# Nanobody mutants against a siderophore-interacting protein

The target is a siderophore-interacting protein C-terminal domain-containing protein from Actinomycetes.

Target sequence: MDTSLETRGTRAERRAARQRSHHLVTADEHSLTELEVFLTTLPLCASGRIFIEVPEVADIGVIDAPGRMTVTWLAREQRSGAPGSGRACAPGQALARATCAWADEMMCDDEIETHVTLLGSYLGTADIIDHLTSALEISPALIHAPERFGLLPADR

Starting nanobody, numbered sequentially along the chain: QVQLQESGGGLVQPGGSLRLSCAASGFIVEDSNMSWVRQAPGEGREWVSSILPTGGTTYYADSVKGRFTIARDNVKNTLYLLMDSLKSDDTAVYYCARQDDVTYRLSWGQGTQVTVSS

Computed backbone of the complex, before any changes:
């Protein structure tokens, strides 16, 4: 379960184990099945944030996620994740803005290693990757995106 | 230094075909993640197709699968998009994109206009 040979060590080792279970996940209406499959691979103690962009409030549903993960739904029709912006938002823009804002607040601490899984649209995913690697200097090894988009080096 | 130049767009009737080219310099197309992306008037940009460096695996959006083919010519350092059975919904500016393998930022060409009109 969580009985890896090293998880019973020092305070630093236990902290590292908790940090490895911290996740930032994005999805949209086209990847809900992929999201559900991914979430089944997570331990029950996994923590973090899931952002899901959908076209309409009526599309907001229920996702079975580990209890320590917060699910935030973004309905494109209502607003694009930036309240009061007034700008027309293409699919993926609300998701990218919300995700990057969360990352700015929550991933600025070197003690917390967050694993990032990006299942949204091509351009939204590209924007998030650029932000995480350029502005926050997050290791690309911690970022996962669909191979079909070709947005990460193939030799990883 | 990195340059991408799309060409081959034009006006075509529904059911017609076009071949788009993306001439590249400053990097090796064969070694890069290369994509085609399009933007219809008043719409956001839509991913169309990608070709991966090793093995040349190709991927397509559902809206173009079976009609479009991505290819590259490594001797000419050029990316192609072969478009068949064109529909009015395919009207857009088409861009080729390359992701930088150090910064992960996308580089874009100037785009080429494809117009499908009866």
């Amino acid at each position: 379960m969580d009985t890896s040979l090293e998880t019973r060590g020092t305070r630093a080792e236990r902290r590292a184990a908790r940090q490895r279970s911290h996740h930032l996940v994005t999805a949209d209406e086209h990847s809900l099945t992929e999201l559900e499959v991914f979430l089944t691979t997570l331990p029950l103690c996994a923590s973090g944030r899931i952002f899901i962009e959908v076209p309409e409030v009526a599309d907001i549903g229920v996702i079975d996620a580990p209890g320590r993960m917060t699910v935030t739904w973004l309905a494109r029709e209502q607003r694009s994740g930036a309240p009061g912006s007034g700008r027309a938002c293409a699919p993926g823009q609300a998701l990218a803005r919300a995700t990057c804002a969360w990352a700015d607040e929550m991933m600025c601490d070197d003690e917390i290693e967050t694993h990032v899984t990006l299942l949204g649209s091509y351009l939204g995913t590209a924007d998030i990757i650029d932000h995480l690697t350029s502005a926050l200097e997050i290791s690309p090894a911690l970022i996962h995106a669909p191979e079909r988009f070709g947005l990460l080096p193939a030799d990883r | 230094q990195v340059q991408l130049q799309e060409s081959g767009g034009g006006l075509v009737q529904p059911g017609g075909s076009l071949r788009l080219s993306c001439a590249a310099s400053g990097f090796i197309v064969e070694d890069s993640n290369m994509s085609w992306v399009r933007q219809a008037p008043g719409e956001g940009r839509e991913w169309v197709s990608s070709i991966l460096p090793t093995g040349g695996t190709t991927y397509y959006a559902d809206s173009v699968k079976g009609r479009f083919t991505i290819a590259r010519d490594n001797v000419k350092n050029t990316l192609y998009l072969l478009m068949d059975s064109l529909k009015s919904d395919d009207t857009a500016v088409y861009y080729c994109a390359r992701q930088d393998d150090v910064t992960y930022r996308l580089s874009w060409g100037q785009g080429t206009q494809v117009t499908v009109s009866s």

All structures and effects described here are computed predictions, and none has been checked by experiment.

## S35G + P53D

Binding-wise, the S35G + P53D mutant is predicted to improve on the starting nanobody, and it becomes the baseline. In CDR1, glycine gives up the hydrogen bond and packing between S35 and target Y122. In CDR2, P53 only grazes target A154, and D53 finds no lasting partner. Nanobody Q99 also loses its hydrogen bond to the backbone of target L152. These losses do not explain the gain.

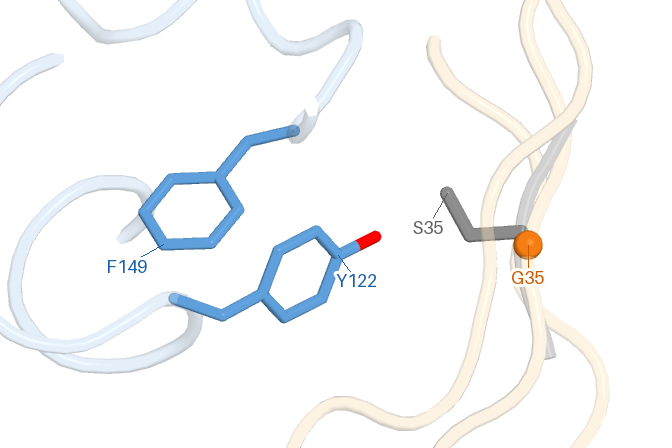
S35G beside target Y122 and F149, with the old side chain in gray, the new residue in orange and target residues in blue. Each close-up shows one of several predicted models, with close polar atoms joined by dashes; the discussion ignores those that don't recur across predictions.

## Y59D + Y104T

If Y59D + Y104T is introduced, the predicted verdict for binding is severe impairment. In the baseline, Y59 of CDR2 lies against target E147 and R148, while Y104 of CDR3 covers target T133, P140 and P153. The mutant cannot be placed reliably on the target. Losing the aromatic rings probably strips away packing surface, and D59 may repel target E147, but the effects cannot be separated. Both tyrosines stay.

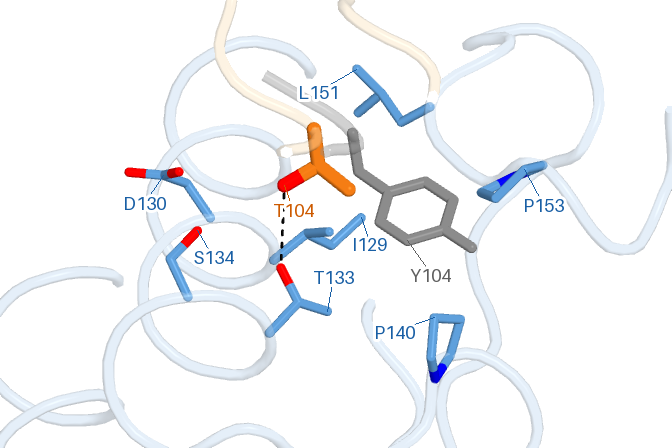
Y104T among target residues including I129, T133, P140 and P153.

## L106Y

The L106Y mutant is expected to associate with the target far less readily than the baseline. L106 in CDR3 nestles against target Y122, A126 and L151, a largely nonpolar patch that suits leucine. With tyrosine, no dependable bound arrangement emerges, perhaps because the longer, rigid, hydroxyl-tipped side chain fits the patch poorly. Leucine is retained.

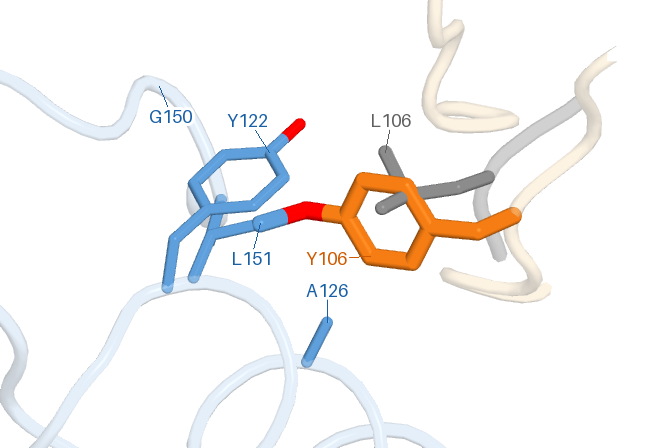
L106Y with target Y122, A126, G150 and L151.

## L52I + Y59A

L52I + Y59A, when placed in the baseline, shifts predicted binding unfavorably and is not kept. Both positions are in CDR2. L52 rests against target E147, whereas I52 meets target R148 and G150. A59 still touches target R148 but lacks the tyrosine's reach to E147. Neither position now packs against that glutamate, a plausible cause of the decline.

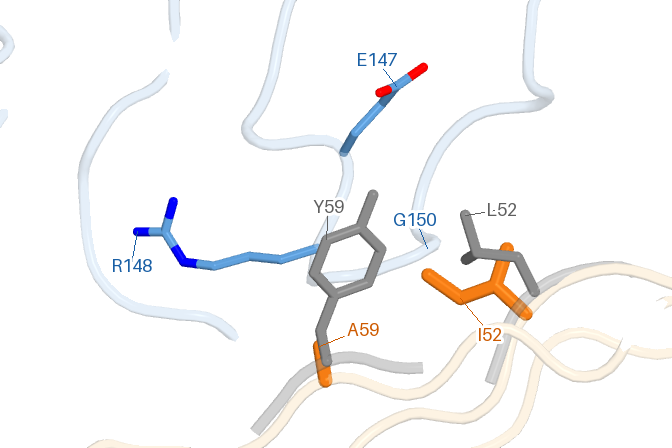
L52I + Y59A beside target E147, R148 and G150.

## T54V + L106Y

In terms of modelled binding, the T54V + L106Y mutant is greatly impaired, so the baseline stands. T54 in CDR2 only brushes target A154, and valine makes no persistent contact. Y106 reaches target A126 and L151 but loses leucine's contact with target Y122. Since L106Y also fares very poorly alone, it is the likelier culprit.

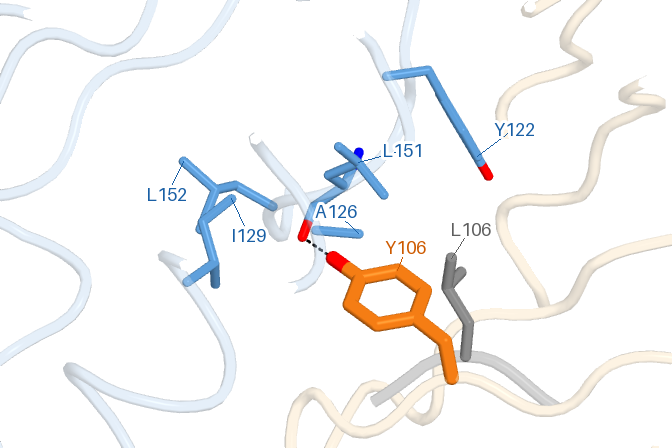
L106Y surrounded by target Y122, A126, I129, L151 and L152.

## L52Y + R105Y

With L52Y + R105Y introduced, the forecast is a large loss of binding, and neither mutation is kept. R105 in CDR3 lies against target D130 and forms a salt bridge that neutral tyrosine cannot reproduce. L52Y puts a bulky ring where leucine meets target E147. Either could be responsible, but the mutant's position on the target is too uncertain to read new contacts.

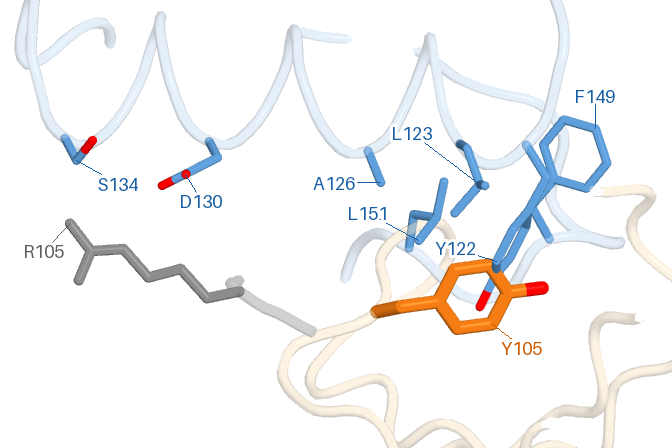
R105Y laid onto the earlier design's pose, near target residues including A126, D130 and S134.

## N33S + Q99I

The N33S + Q99I mutant is predicted to associate more readily than the baseline and replaces it. In CDR1, the smaller S33 keeps asparagine's hydrogen bond to the backbone of target G150, though not its packing. In CDR3, I99 gives up glutamine's hydrogen bond to the backbone of target L151, stays against that leucine and also reaches target P153. Nanobody D53 and D101 now touch this proline too. A branched hydrocarbon plausibly suits the leucine and proline surface better than an amide does, although neither mutation is tested alone.

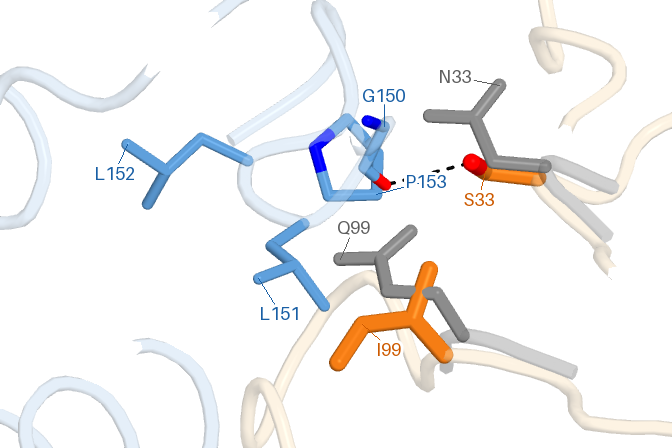
N33S + Q99I along target G150, L151, L152 and P153.

## I99D

Placed in the new baseline, I99D shifts computed binding sharply for the worse. Isoleucine's nonpolar contact with target L151 and P153 gives way to a complex with no trustworthy orientation. Aspartate offers less hydrocarbon surface, and burying its charge here is probably costly. I99 stays.

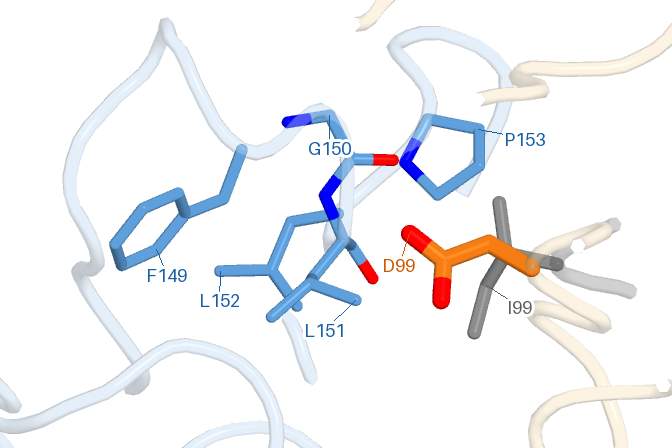
I99D superimposed on the earlier design's pose, with target F149 through P153.

## G35S

For binding, the G35S mutant is a predicted improvement, and it is carried forward. Glycine has no stable contact, while the restored serine touches target Y122 and hydrogen-bonds to it. This single mutation shows that serine is preferred here. It also suggests that the earlier gain from S35G + P53D comes from the aspartate, though the background has since changed.

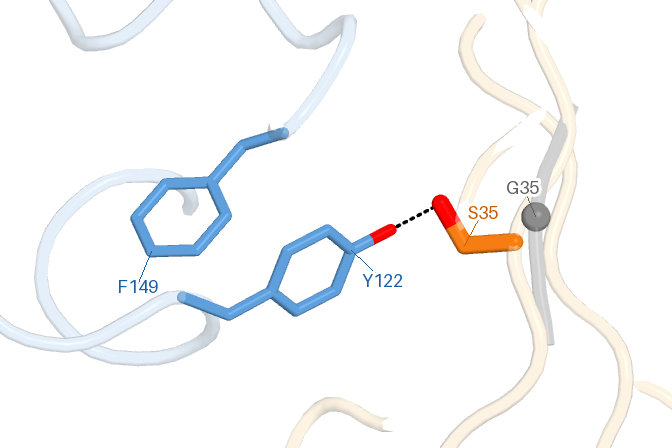
G35S next to target Y122 and F149.

## S35L + I99Y

If S35L + I99Y is introduced, the expected result is much weaker binding. L35 still touches target Y122 but cannot hydrogen-bond to it. Y99 contacts target G150 and L151 and bonds to the latter's backbone, yet loses target P153. Elsewhere in the nanobody, V37 moves from target Y122 to L123, S33 loses its bond to target G150, and W47 leaves target R148. The larger side chains seem to push the interface out of register, and both are dropped.

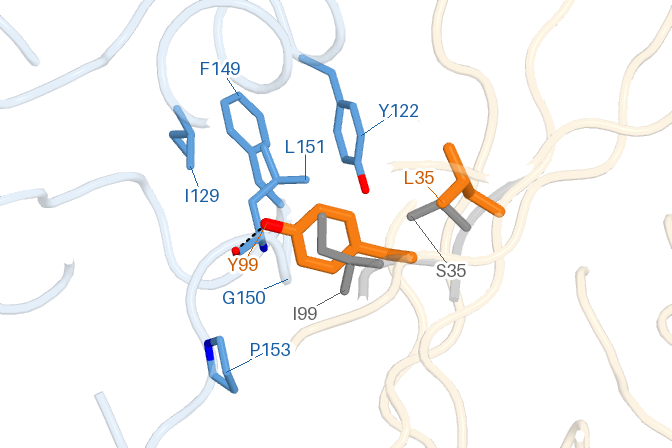
S35L + I99Y with target residues including Y122, G150, L151 and P153.

## S35F

The S35F mutant is modelled as associating far less readily than the baseline, so serine remains. Phenylalanine removes the hydroxyl that bonds to target Y122, and no convincing binding mode is found. Glycine also lacks that hydroxyl yet supports a bound complex, which points to crowding as the main problem.

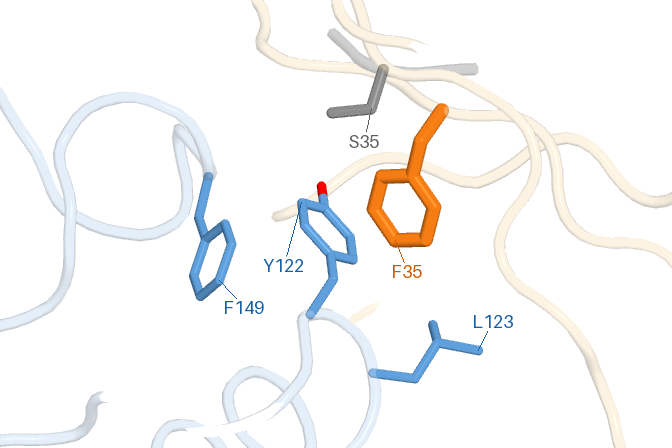
S35F beside target Y122, L123 and F149.

## Y104M + L106R

Y104M + L106R, added to the baseline, moves predicted binding in a strongly unfavorable direction and is discarded. M104 keeps contact with target T133, P140 and P153 but loses I129 and L152. R106 retains target A126 and gains a salt bridge to target D127, while leaving target Y122. The hydrogen bonds from nanobody S33 and S35 disappear, as does the packing of R105 against target D130. The new charge pair apparently cannot pay for this wider disruption.

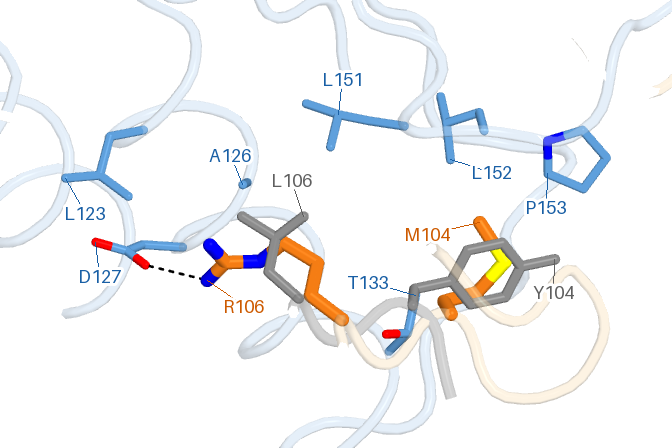
Y104M + L106R with target residues including A126, D127, T133 and P153.

## I99V + Y104L

Binding-wise, the I99V + Y104L mutant is predicted to be about unchanged, and the baseline is kept. Valine preserves isoleucine's contacts with target L151 and P153. L104 holds target I129 and P140 but gives up T133, L152 and P153. Both positions appear to accept another hydrophobic residue, at least in this combination.

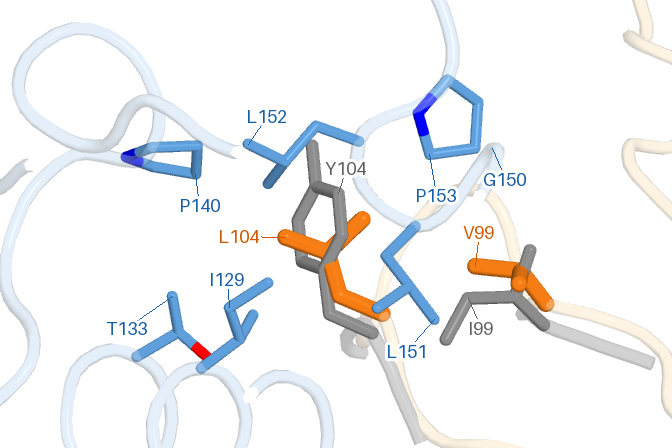
I99V + Y104L with target residues including I129, P140, L151 and P153.

## D101P

If D101P is introduced, the computed verdict is essentially no change in binding, and aspartate stays. D101 in CDR3 leans on target P153, whereas proline has no consistent partner. Nanobody S33 also loses its hydrogen bond to target G150, suggesting that neither interaction is decisive.

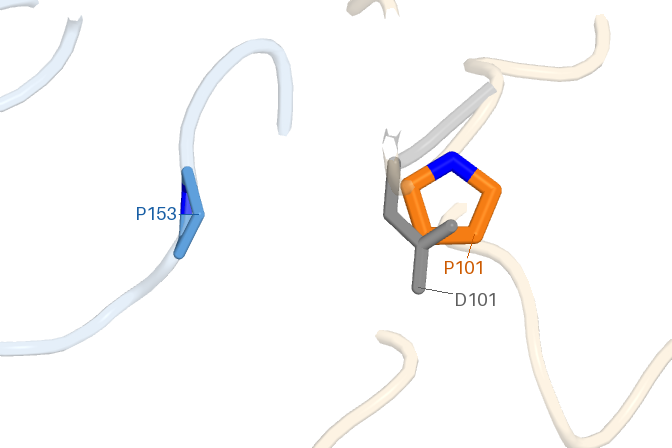
D101P near target P153.

## S33Y + D53E

The S33Y + D53E mutant is expected to associate less readily than the baseline and is not adopted. Y33 trades the hydrogen bond to the backbone of target G150 for packing against G150 and P153. In the baseline, D53 touches target P153 and forms a salt bridge with target R156, while E53 does neither despite its identical charge. Nanobody L106 gains contact with target L151, but the added packing seems not to offset the lost polar interactions.

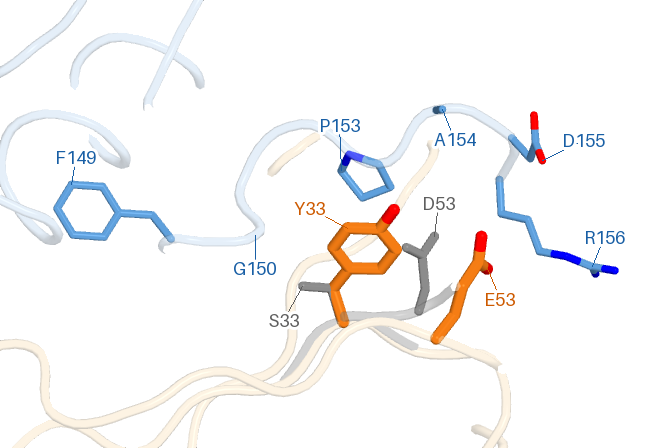
S33Y + D53E with target residues including G150, P153 and R156.

## N33S + P53D + Q99I

The best design overall carries N33S + P53D + Q99I and is predicted to bind far better than the starting nanobody, with a confidently modelled interface.

Final sequence: QVQLQESGGGLVQPGGSLRLSCAASGFIVEDSSMSWVRQAPGEGREWVSSILDTGGTTYYADSVKGRFTIARDNVKNTLYLLMDSLKSDDTAVYYCARIDDVTYRLSWGQGTQVTVSS

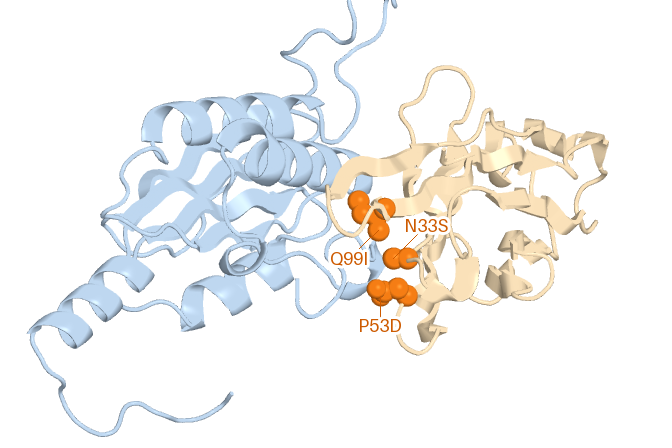
The whole final complex, with the target in pale blue, the nanobody in pale orange and the side chains that differ from the start as orange spheres.

## What the target wants from a binder

The predictions favor a CDR3 that covers the target's nonpolar surface. That means isoleucine or perhaps valine at 99 against target L151 and P153, tyrosine or perhaps leucine at 104 against target I129 and P140, and leucine at 106 against target Y122 and A126. Framework residues V37, R45, W47 and W108 add packing around target Y122 and L123, though no mutant tests them.

Around this core, the favored design has a small hydroxyl at 35 for target Y122 and a serine at 33 for the backbone of target G150. L52 and Y59 cover target E147, while D53 and R105 pair with target R156 and D130, respectively. Apart from position 35, these preferences rest on paired mutations.

The clearest things to avoid are bulk at 35, negative charge at 99 and tyrosine at 106. Paired mutants also argue against shrinking Y59, putting a small polar residue at 104 or arginine at 106, and removing the charge at 105.